# Antibody Fv variants against an IS200/IS605 family transposase

The target was an IS200/IS605 family transposase from Chloroflexota.

Target sequence: MPYSRLFYHFVWSTHNRLPLITEANRDPLYAAMRAKVTELGGLTHALNGMPDHAHLLVTVPPKIALATFIGQVKGVSSHLASRLSTEAFAWQREYGVLSLSESHLPTVVRYVVEQQKHHAENSVDERLERWGGDNAPPQPDDSSLG

Starting Fv: VH: QVQLQESGPGLVKPSETLSLTCTVSGFSYPYASWHWVRQAPGKGLEWLGVILYNGRTNYNTPFTSRLTISVDTSKNQFSLKLSSVTAADTAVYYCARREFDGRSHWGQGTLVTVSS VL: EIVLTQSPDFQSVTPKEKVTITCRASQSVFESLHWYQQKPDQSPKLLIKHATTLESGIPSRFSGSGSGTDFTLTINSLEAEDAATYYCQQTMSGPRTFGQGTKLEIK

Predicted starting complex, target first:
């Protein structure tokens, strides 16, 4: 077994950034994600998010491709979400991933843990909030003037 | 710290509408759900319903035709209306706010008696 | 609707002893099971969320275990202030049902 200290931050959103993660399904969804991380030989350092996106800070074994790793985490969680509710649940296809040094791990852990604070205070780190297929700013809602 | 306080009439006549307001004070994050729970004298807790931060509601099945939960963000208040009350609706009514991260805050509760 | 059945309904307990309260769900709630404490004339207080996670500020003598349909709240060394009624609640299904409650009294 190699000596491996590989730390990654994953971020991804719900389909169309809809608020599909609710206070009712959040805990079961996050538990399923953590269980899958452990099954794949990873270690979860932080997992948190908002109603429309999730952040996963994790050690990933070098033998598994990052795309496979996050694909399985997203897959198990979307499957569970569909069983928990009659509402359709889907992730957006894309995700963001950044590697980080071990010395930065505590800082990123804090950022992930304090998601509600950062989004409430507009103190987000844009590098950690990019998940590919970046949505252009929404056009004004032409079906509703509100 | 978030604080919640229920207010409204303590006595309501049968067939009328029970109306309560929950006033929220203190610091709070924007993504929360707002719940009403009641407890009949000597009985257990009964979940009534929720309004989410996006305005969506979900009511317990026996109350779907009688219950309305609404929020007034300008007054930092959310409310309960329960129509066509009977003596079976006599209870202590609690408001509660649940953060997205699972922390919860409860009001002190207010007794509402349904009697002619 | 998911029905939660607690056991026992009532227990008279001696300080310093270990107390175990169970909650059984009529169908799997995974880990979406929470424990509340309610003292007379007070509002409920969250003790344990997600079956096993201790809420901030709750003494470490409280612990939760279980998943699926069978859950346990344990008070490892009971204190007099722990005399209260305890409720489990599930949040898996839309109606967020509570168990019927377990009342603990000090001998």
């Amino acid at each position: 077994m190699p000596y491996s200290r590989l730390f990654y931050h994953f971020v991804w959103s719900t389909h169309n950034r809809l608020p599909l993660i609710t206070e009712a399904n959040r805990d079961p969804l996050y538990a399923a994600m953590r269980a899958k991380v452990t099954e794949l030989g990873g270690l979860t350092h932080a997992l948190n998010g908002m109603p429309d996106h999730a952040h996963l800070l994790v050690t990933v074994p070098p033998k598994i491709a990052l795309a496979t790793f996050i694909g399985q985490v997203k897959g198990v969680s979307s499957h569970l979400a569909s069983r928990l509710s009659t509402e359709a649940f889907a992730w957006q296809r894309e995700y963001g991933v950044l590697s980080l040094s071990e010395s930065h791990l505590p800082t990123v852990v804090r950022y992930v843990v304090e998601q509600q604070k950062h989004h409430a205070e507009n103190s987000v780190d844009e590098r950690l909030e990019r998940w590919g297929g970046d949505n252009a700013p929404p056009q004004p809602d032409d079906s509703s003037l509100g | 710290q978030v604080q919640l306080q229920e207010s409204g009439p303590g006595l309501v006549k049968p067939s009328e509408t029970l109306s309560l307001t929950c006033t929220v004070s203190g610091f709070s994050y924007p993504y929360a759900s707002w719940h009403w729970v009641r407890q009949a004298p000597g009985k257990g807790l009964e979940w009534l319903g929720v309004i989410l931060y996006n305005g969506r509601t979900n009511y317990n099945t026996p109350f779907t035709s009688r219950l309305t939960i609404s929020v007034d963000t300008s007054k930092n208040q959310f409310s309960l209306k329960l129509s066509s009350v009977t003596a079976a609706d006599t209870a202590v009514y609690y408001c509660a706010r649940r953060e997205f991260d699972g922390r919860s805050h409860w009001g002190q509760g207010t007794l509402v008696t349904v009697s002619s | 609707e998911i029905v939660l059945t607690q056991s026992p309904d009532f227990q008279s307990v001696t300080p310093k002893e270990k107390v175990t309260i169970t909650c059984r769900a009529s169908q799997s709630v995974f880990e979406s099971l929470h424990w509340y404490q309610q003292k007379p004339d007070q509002s409920p207080k969250l003790l344990i969320k997600h079956a096993t996670t201790l809420e901030s500020g709750i003494p470490s003598r409280f612990s939760g275990s279980g998943s699926g349909t069978d859950f346990t709240l344990t008070i490892n060394s009971l204190e007099a202030e722990d005399a209260a009624t305890y409720y489990c609640q599930q949040t898996m299904s839309g109606p967020r049902t509570f168990g019927q409650g377990t009342k603990l009294e000090i001998k």

All structures and outcomes described here were predicted by computation, and none was measured.

## Heavy-chain arginines and H:Phe100

The first variant combined H:Arg98Ser and H:Phe100Met (H: and L: mark the heavy and light chains, target residues have no prefix, and each chain is numbered sequentially). H:Arg98 had formed a salt bridge with Glu23. H:Phe100 had nestled among Ile21, Thr22, Arg26, Met50 and Pro51, its backbone hydrogen-bonded to Arg26. The pair was expected to reduce affinity sharply, so the starting Fv remained the working design. No reliable binding pose emerged, plausibly because a charge pair and an aromatic anchor were removed together.

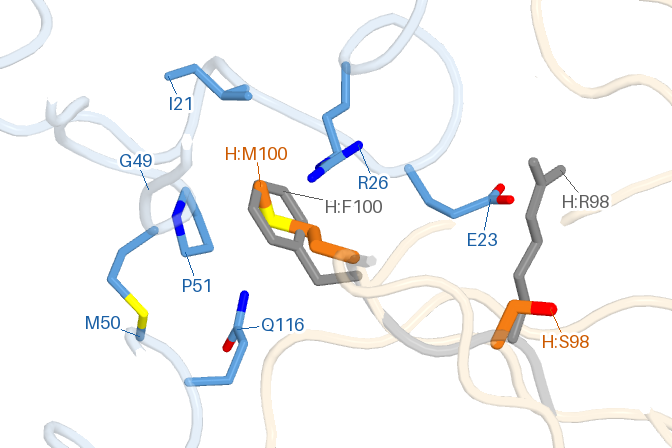
H:Phe100Met and H:Arg98Ser near Glu23, Arg26, Met50 and Pro51, with old side chains gray, new ones orange and target residues blue. Here and below, any dashes link polar atoms that lie close in one sampled model; a bond that most other predictions lack is treated as absent in the text.

H:Phe100Met was next paired with H:Arg56Ser, which replaced an arginine salt-bridged to Glu87. This too was expected to reduce affinity greatly, and the Fv could not be placed with confidence. The shared methionine suggested that the phenyl ring mattered, although each variant also lost a salt-bridging arginine.

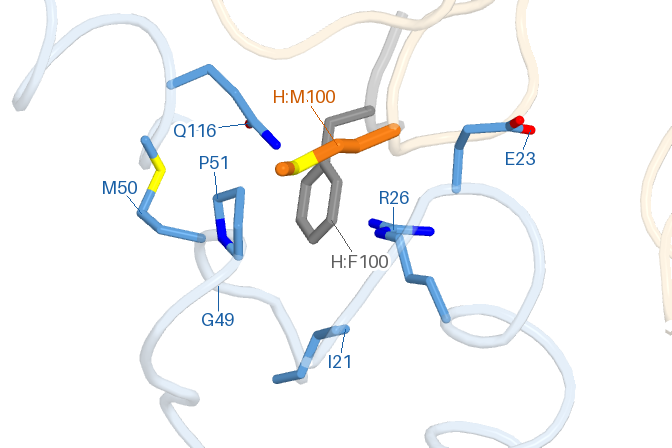
H:Phe100Met laid onto the earlier design's pose, among Ile21, Arg26, Met50 and Pro51.

## Around Pro51, Ala24 and Glu87

H:Tyr31Ser came with L:Gly94Phe. The tyrosine had rested against Met50 and Pro51, while the glycine had no lasting target contact. Together they were expected to enhance affinity, and both entered the working design. H:Ser31 still touched Pro51, L:Phe94 and H:Leu52 now met Ala24, and L:Arg96 gained a hydrogen bond to the Glu23 backbone. Covering the alanine's methyl group with nonpolar side chains may have helped, as may the room left by serine, but neither change was tested alone.

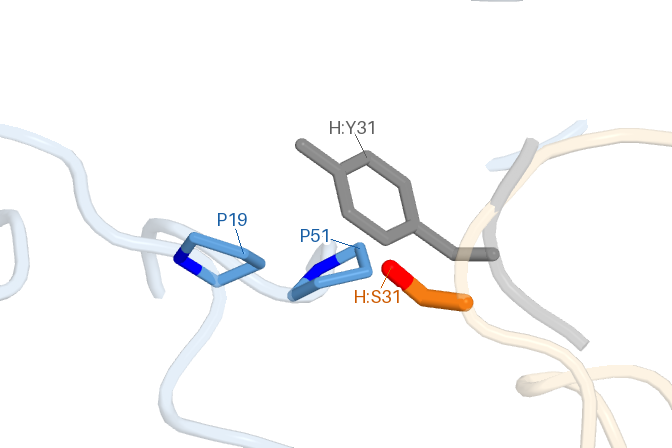
H:Tyr31Ser beside Pro19 and Pro51, with the old binder laid onto the new pose.

The next variant carried H:Arg56Tyr and L:Glu31Tyr. The arginine had paired with Glu87, and the glutamate had only grazed Arg34. The tyrosines were expected to reduce affinity by a wide margin. Their contacts could not be established, but each removed a charge opposite to that of its target neighbour, which probably cost electrostatic attraction.

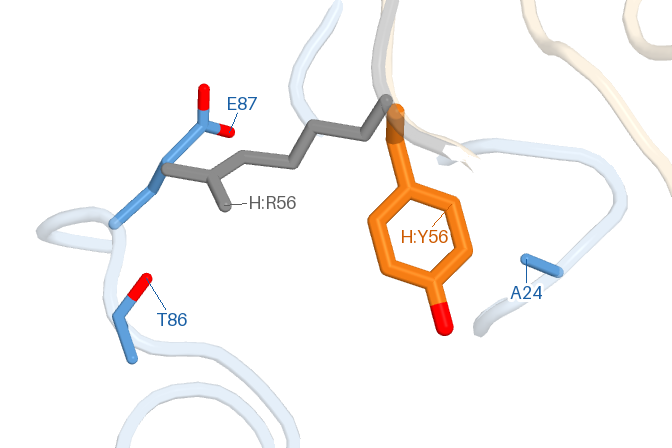
H:Arg56Tyr superposed on the earlier design's pose, near Ala24, Thr86 and Glu87.

## The Glu23 loop and its neighbours

H:Arg98Tyr and L:Phe94Val altered a salt-bridge partner of Glu23 and the ring lying against Ala24. The variant was expected to reduce affinity severely and gave no dependable pose. Like the earlier serine, tyrosine could not balance the charge of Glu23, though the smaller valine may also have contributed.

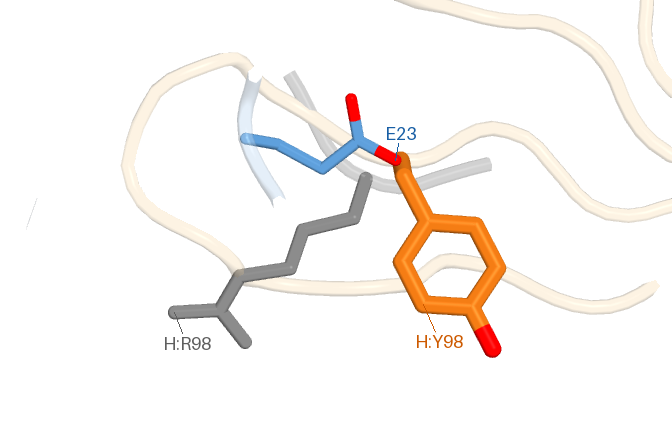
H:Arg98Tyr beside Glu23.

Another variant joined H:Ser33Arg to L:Arg96Lys. The serine had hydrogen-bonded to Glu23, and the arginine had engaged both that residue's carboxylate and its backbone. These changes were expected to reduce affinity greatly, and the binding geometry became uncertain. Extra positive charge was apparently not enough: arginine may have been too bulky for the serine's place, and lysine lacks the branched hydrogen-bonding group of arginine.

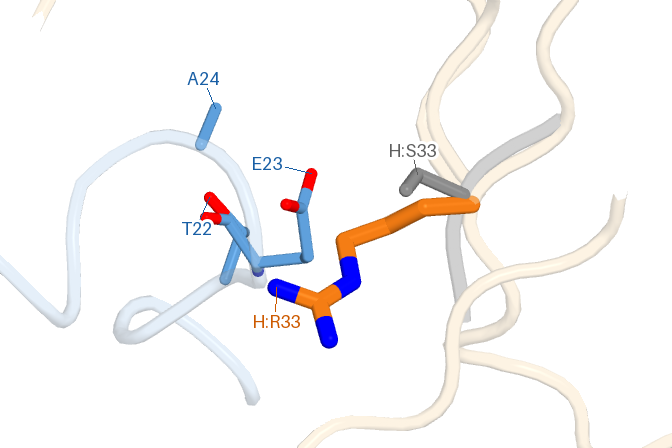
H:Ser33Arg placed on the earlier design's pose, with Thr22, Glu23 and Ala24.

H:Ser31Val and L:Phe94Arg replaced the residues touching Pro51 and Ala24, respectively. The combination was expected to reduce affinity steeply. With no trustworthy pose, the cause stayed open. Arginine may have suited the nonpolar alanine poorly, or branched valine may have crowded the heavy-chain loop.

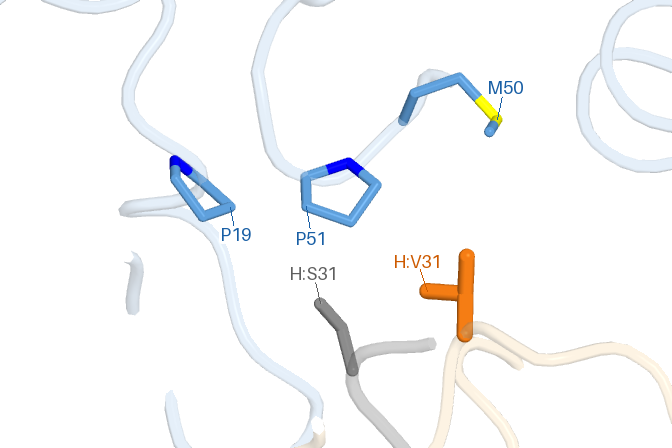
H:Ser31Val near Pro19, Met50 and Pro51.

In H:Ser31Asp with H:Leu52Arg, the old residues had likewise touched Pro51 and Ala24. Affinity was expected to stay about the same, and the working design was kept. H:Asp31 brushed Thr22, Glu23 and Pro51, while H:Arg52 skimmed Thr22 and Ala24. L:Met92 gained contact with Ala31, but H:Tyr53 left Pro19 and L:Arg96 lost its bond to the Glu23 backbone. The new charges were perhaps tolerated because they sat loosely against the target.

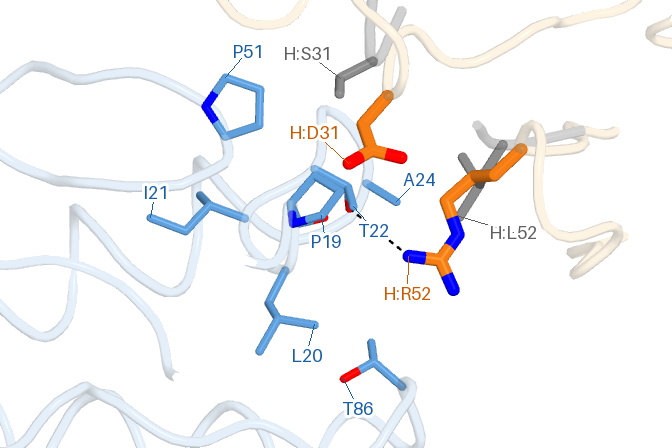
H:Ser31Asp and H:Leu52Arg with Pro19, Thr22, Ala24 and Pro51.

## The helix bearing Asp27 and Arg34

H:Arg103Gln changed a residue with no persistent target contact, and the accompanying L:Ser32His changed one hydrogen-bonded to Asp27. The result was expected to reduce affinity heavily, and no convincing complex was modelled. Histidine may have been too large so close to the helix, although an indirect role for H:Arg103 could not be excluded.

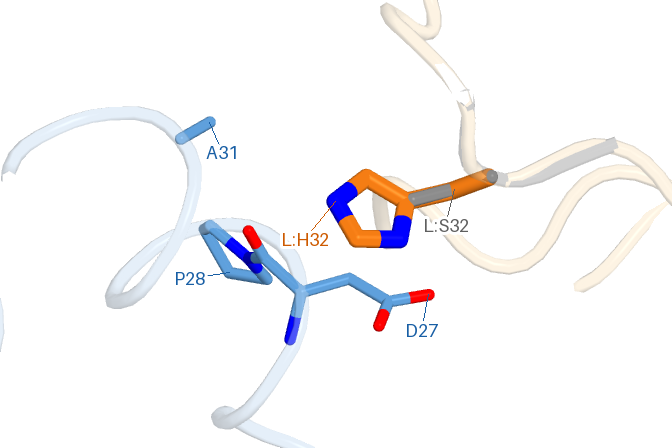
L:Ser32His laid onto the earlier design's pose, beside Asp27, Pro28 and Ala31.

L:Glu31Asp, made alone, shortened the side chain that had only just reached Arg34. It was expected to enhance affinity and was carried forward. The aspartate formed a salt bridge with Arg34 and touched Ala31. Nearby, L:His34 and L:Thr91 engaged Asp27 as L:Ser32 eased away from it. H:Phe100 traded Thr22 for Gln116, and H:Tyr53 lost Pro19. Since the charge was unchanged, the likely benefit was geometric, with a shorter, less flexible side chain presenting its carboxylate better to Arg34.

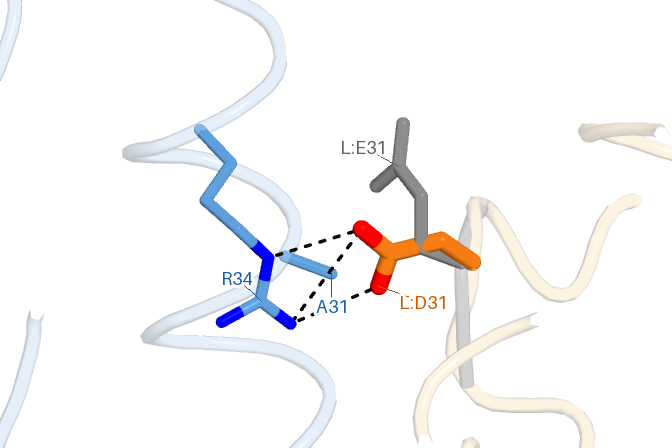
L:Glu31Asp with Ala31 and Arg34, the old binder superposed on the new pose.

## Heavy-chain loops facing Glu87 and Gln116

H:Asn54Tyr replaced a residue in faint contact with Thr22. This change was expected to reduce affinity and was set aside. The tyrosine leaned on Glu87, H:Phe100 returned from Gln116 to Thr22, and H:Asp101 met Gln116. L:Asp31 lost Ala31, and a hydrogen bond to Asp27 passed from L:His34 to L:Ser32. The ring may have nudged the whole Fv, but these exchanges did not clearly explain the outcome.

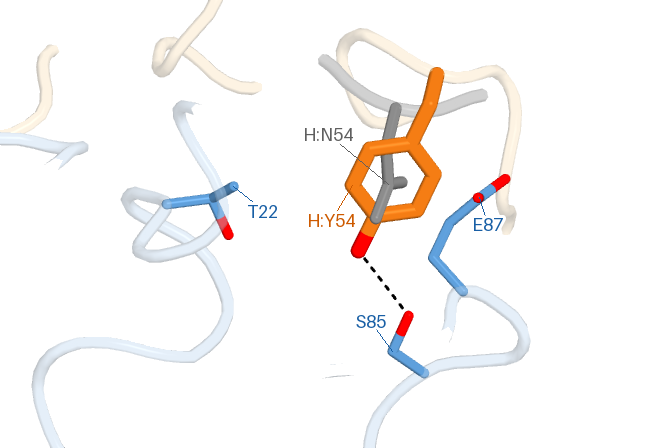
H:Asn54Tyr near Thr22, Ser85 and Glu87, with the old binder laid onto the new pose.

H:Asp101Gln was tried with L:Arg96His. The aspartate had lightly touched Arg26, Asn48, Val113 and Gln116, while the arginine had held Glu23 by side chain and backbone. The pair was expected to reduce affinity drastically and left the pose unresolved. Histidine, shorter and mostly neutral, probably could not replace arginine at Glu23, and losing a negative charge near Arg26 may have added to the cost.

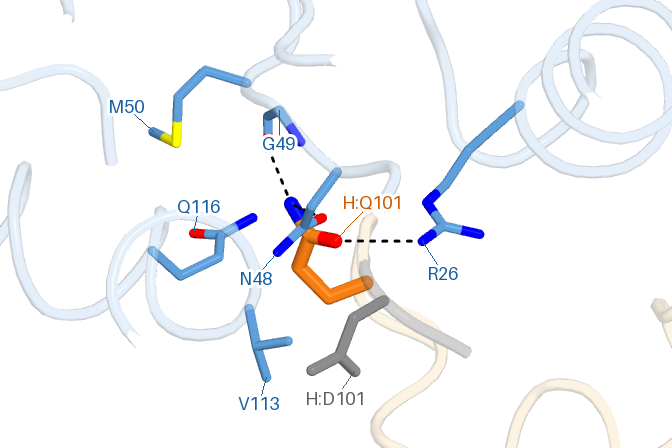
H:Asp101Gln among Arg26, Asn48, Val113 and Gln116.

H:Phe100Tyr and L:Phe94Ile followed. H:Phe100 had contacted Ile21, Arg26, Gly49, Met50, Pro51 and Gln116, and L:Phe94 had covered Ala24. The variant was expected to reduce affinity greatly. H:Tyr100 kept the backbone bond to Arg26 and every neighbour except Ile21, and L:Ile94 still reached Ala24, but H:Tyr29 lost Gln116 and Lys117. These modest differences hardly accounted for so large an effect. Possibly the hydroxyl was costly to bury, or isoleucine covered Ala24 less well.

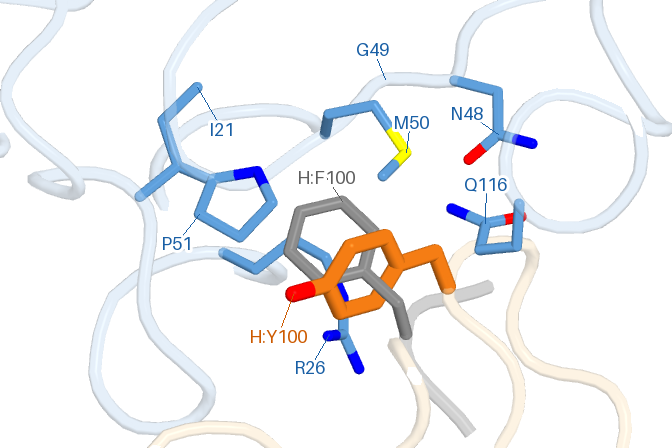
H:Phe100Tyr surrounded by Ile21, Arg26, Gly49, Met50, Pro51 and Gln116.

H:Tyr29Asp was combined with H:Gly102Ser. The tyrosine had lain against Gln116, Lys117 and Ala120, whereas the glycine had made no consistent contact. This variant was expected to enhance affinity and became the working design. H:Asp29 had no stable partner and H:Ser102 only grazed Arg26, but the pose shifted. H:Pro30 met Pro19, H:Ser31 formed a backbone-to-backbone hydrogen bond with Glu23, and H:Arg56 settled against Thr86. The salt bridges from H:Arg56 to Glu87 and from H:Arg98 to Asp27 were lost, and H:Ser33 sat less snugly against Glu23. The benefit probably came from this repositioning and could not be assigned to either change.

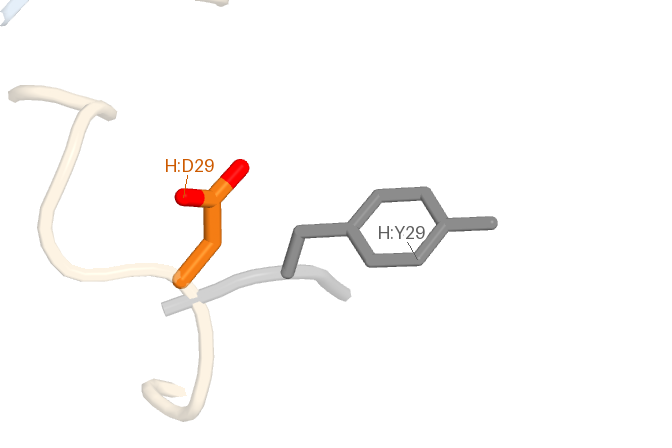
H:Tyr29Asp with the old binder laid onto the new pose and no target residue close enough to draw.

## The whole interface

The best design overall carried H:Tyr29Asp, H:Tyr31Ser, H:Gly102Ser, L:Glu31Asp and L:Gly94Phe. Together these were expected to enhance affinity greatly over the starting Fv, and the interface was modelled with confidence.

Final Fv: VH: QVQLQESGPGLVKPSETLSLTCTVSGFSDPSASWHWVRQAPGKGLEWLGVILYNGRTNYNTPFTSRLTISVDTSKNQFSLKLSSVTAADTAVYYCARREFDSRSHWGQGTLVTVSS VL: EIVLTQSPDFQSVTPKEKVTITCRASQSVFDSLHWYQQKPDQSPKLLIKHATTLESGIPSRFSGSGSGTDFTLTINSLEAEDAATYYCQQTMSFPRTFGQGTKLEIK

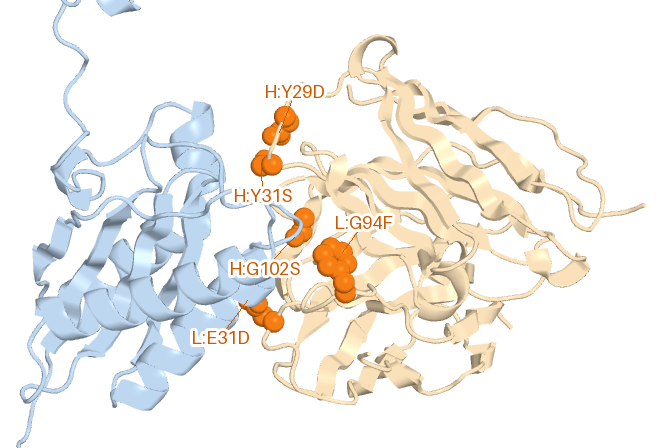
The final complex, with the target pale blue, the binder pale orange and side chains that differ from the start as orange spheres.

The predictions favored a binder that surrounded Glu23 with arginines at H:98 and L:96 and a small hydrogen-bonding serine at H:33. They also favored phenylalanine at H:100 against Ile21, Arg26, Met50 and Pro51, a small polar residue at H:31, and phenylalanine at L:94 over Ala24. Along the helix, L:Ser32, L:His50 and L:Thr91 supplied hydrogen bonds to Asp27, L:Met92 covered Pro28 and Ala31, and aspartate at L:31 suited Arg34 better than glutamate did.

The predictions disfavored tyrosine at H:54, as well as variants that replaced either arginine at Glu23, exchanged H:Phe100 or L:Phe94, or enlarged H:Ser33 or L:Ser32. Only the changes at L:31 and H:54 were tested singly, so the other preferences rested on pairs. The contacts of H:Tyr29 and the salt bridge to Glu87 could be given up in a pose that kept Glu23, the Met50–Pro51 patch and the Asp27 helix engaged.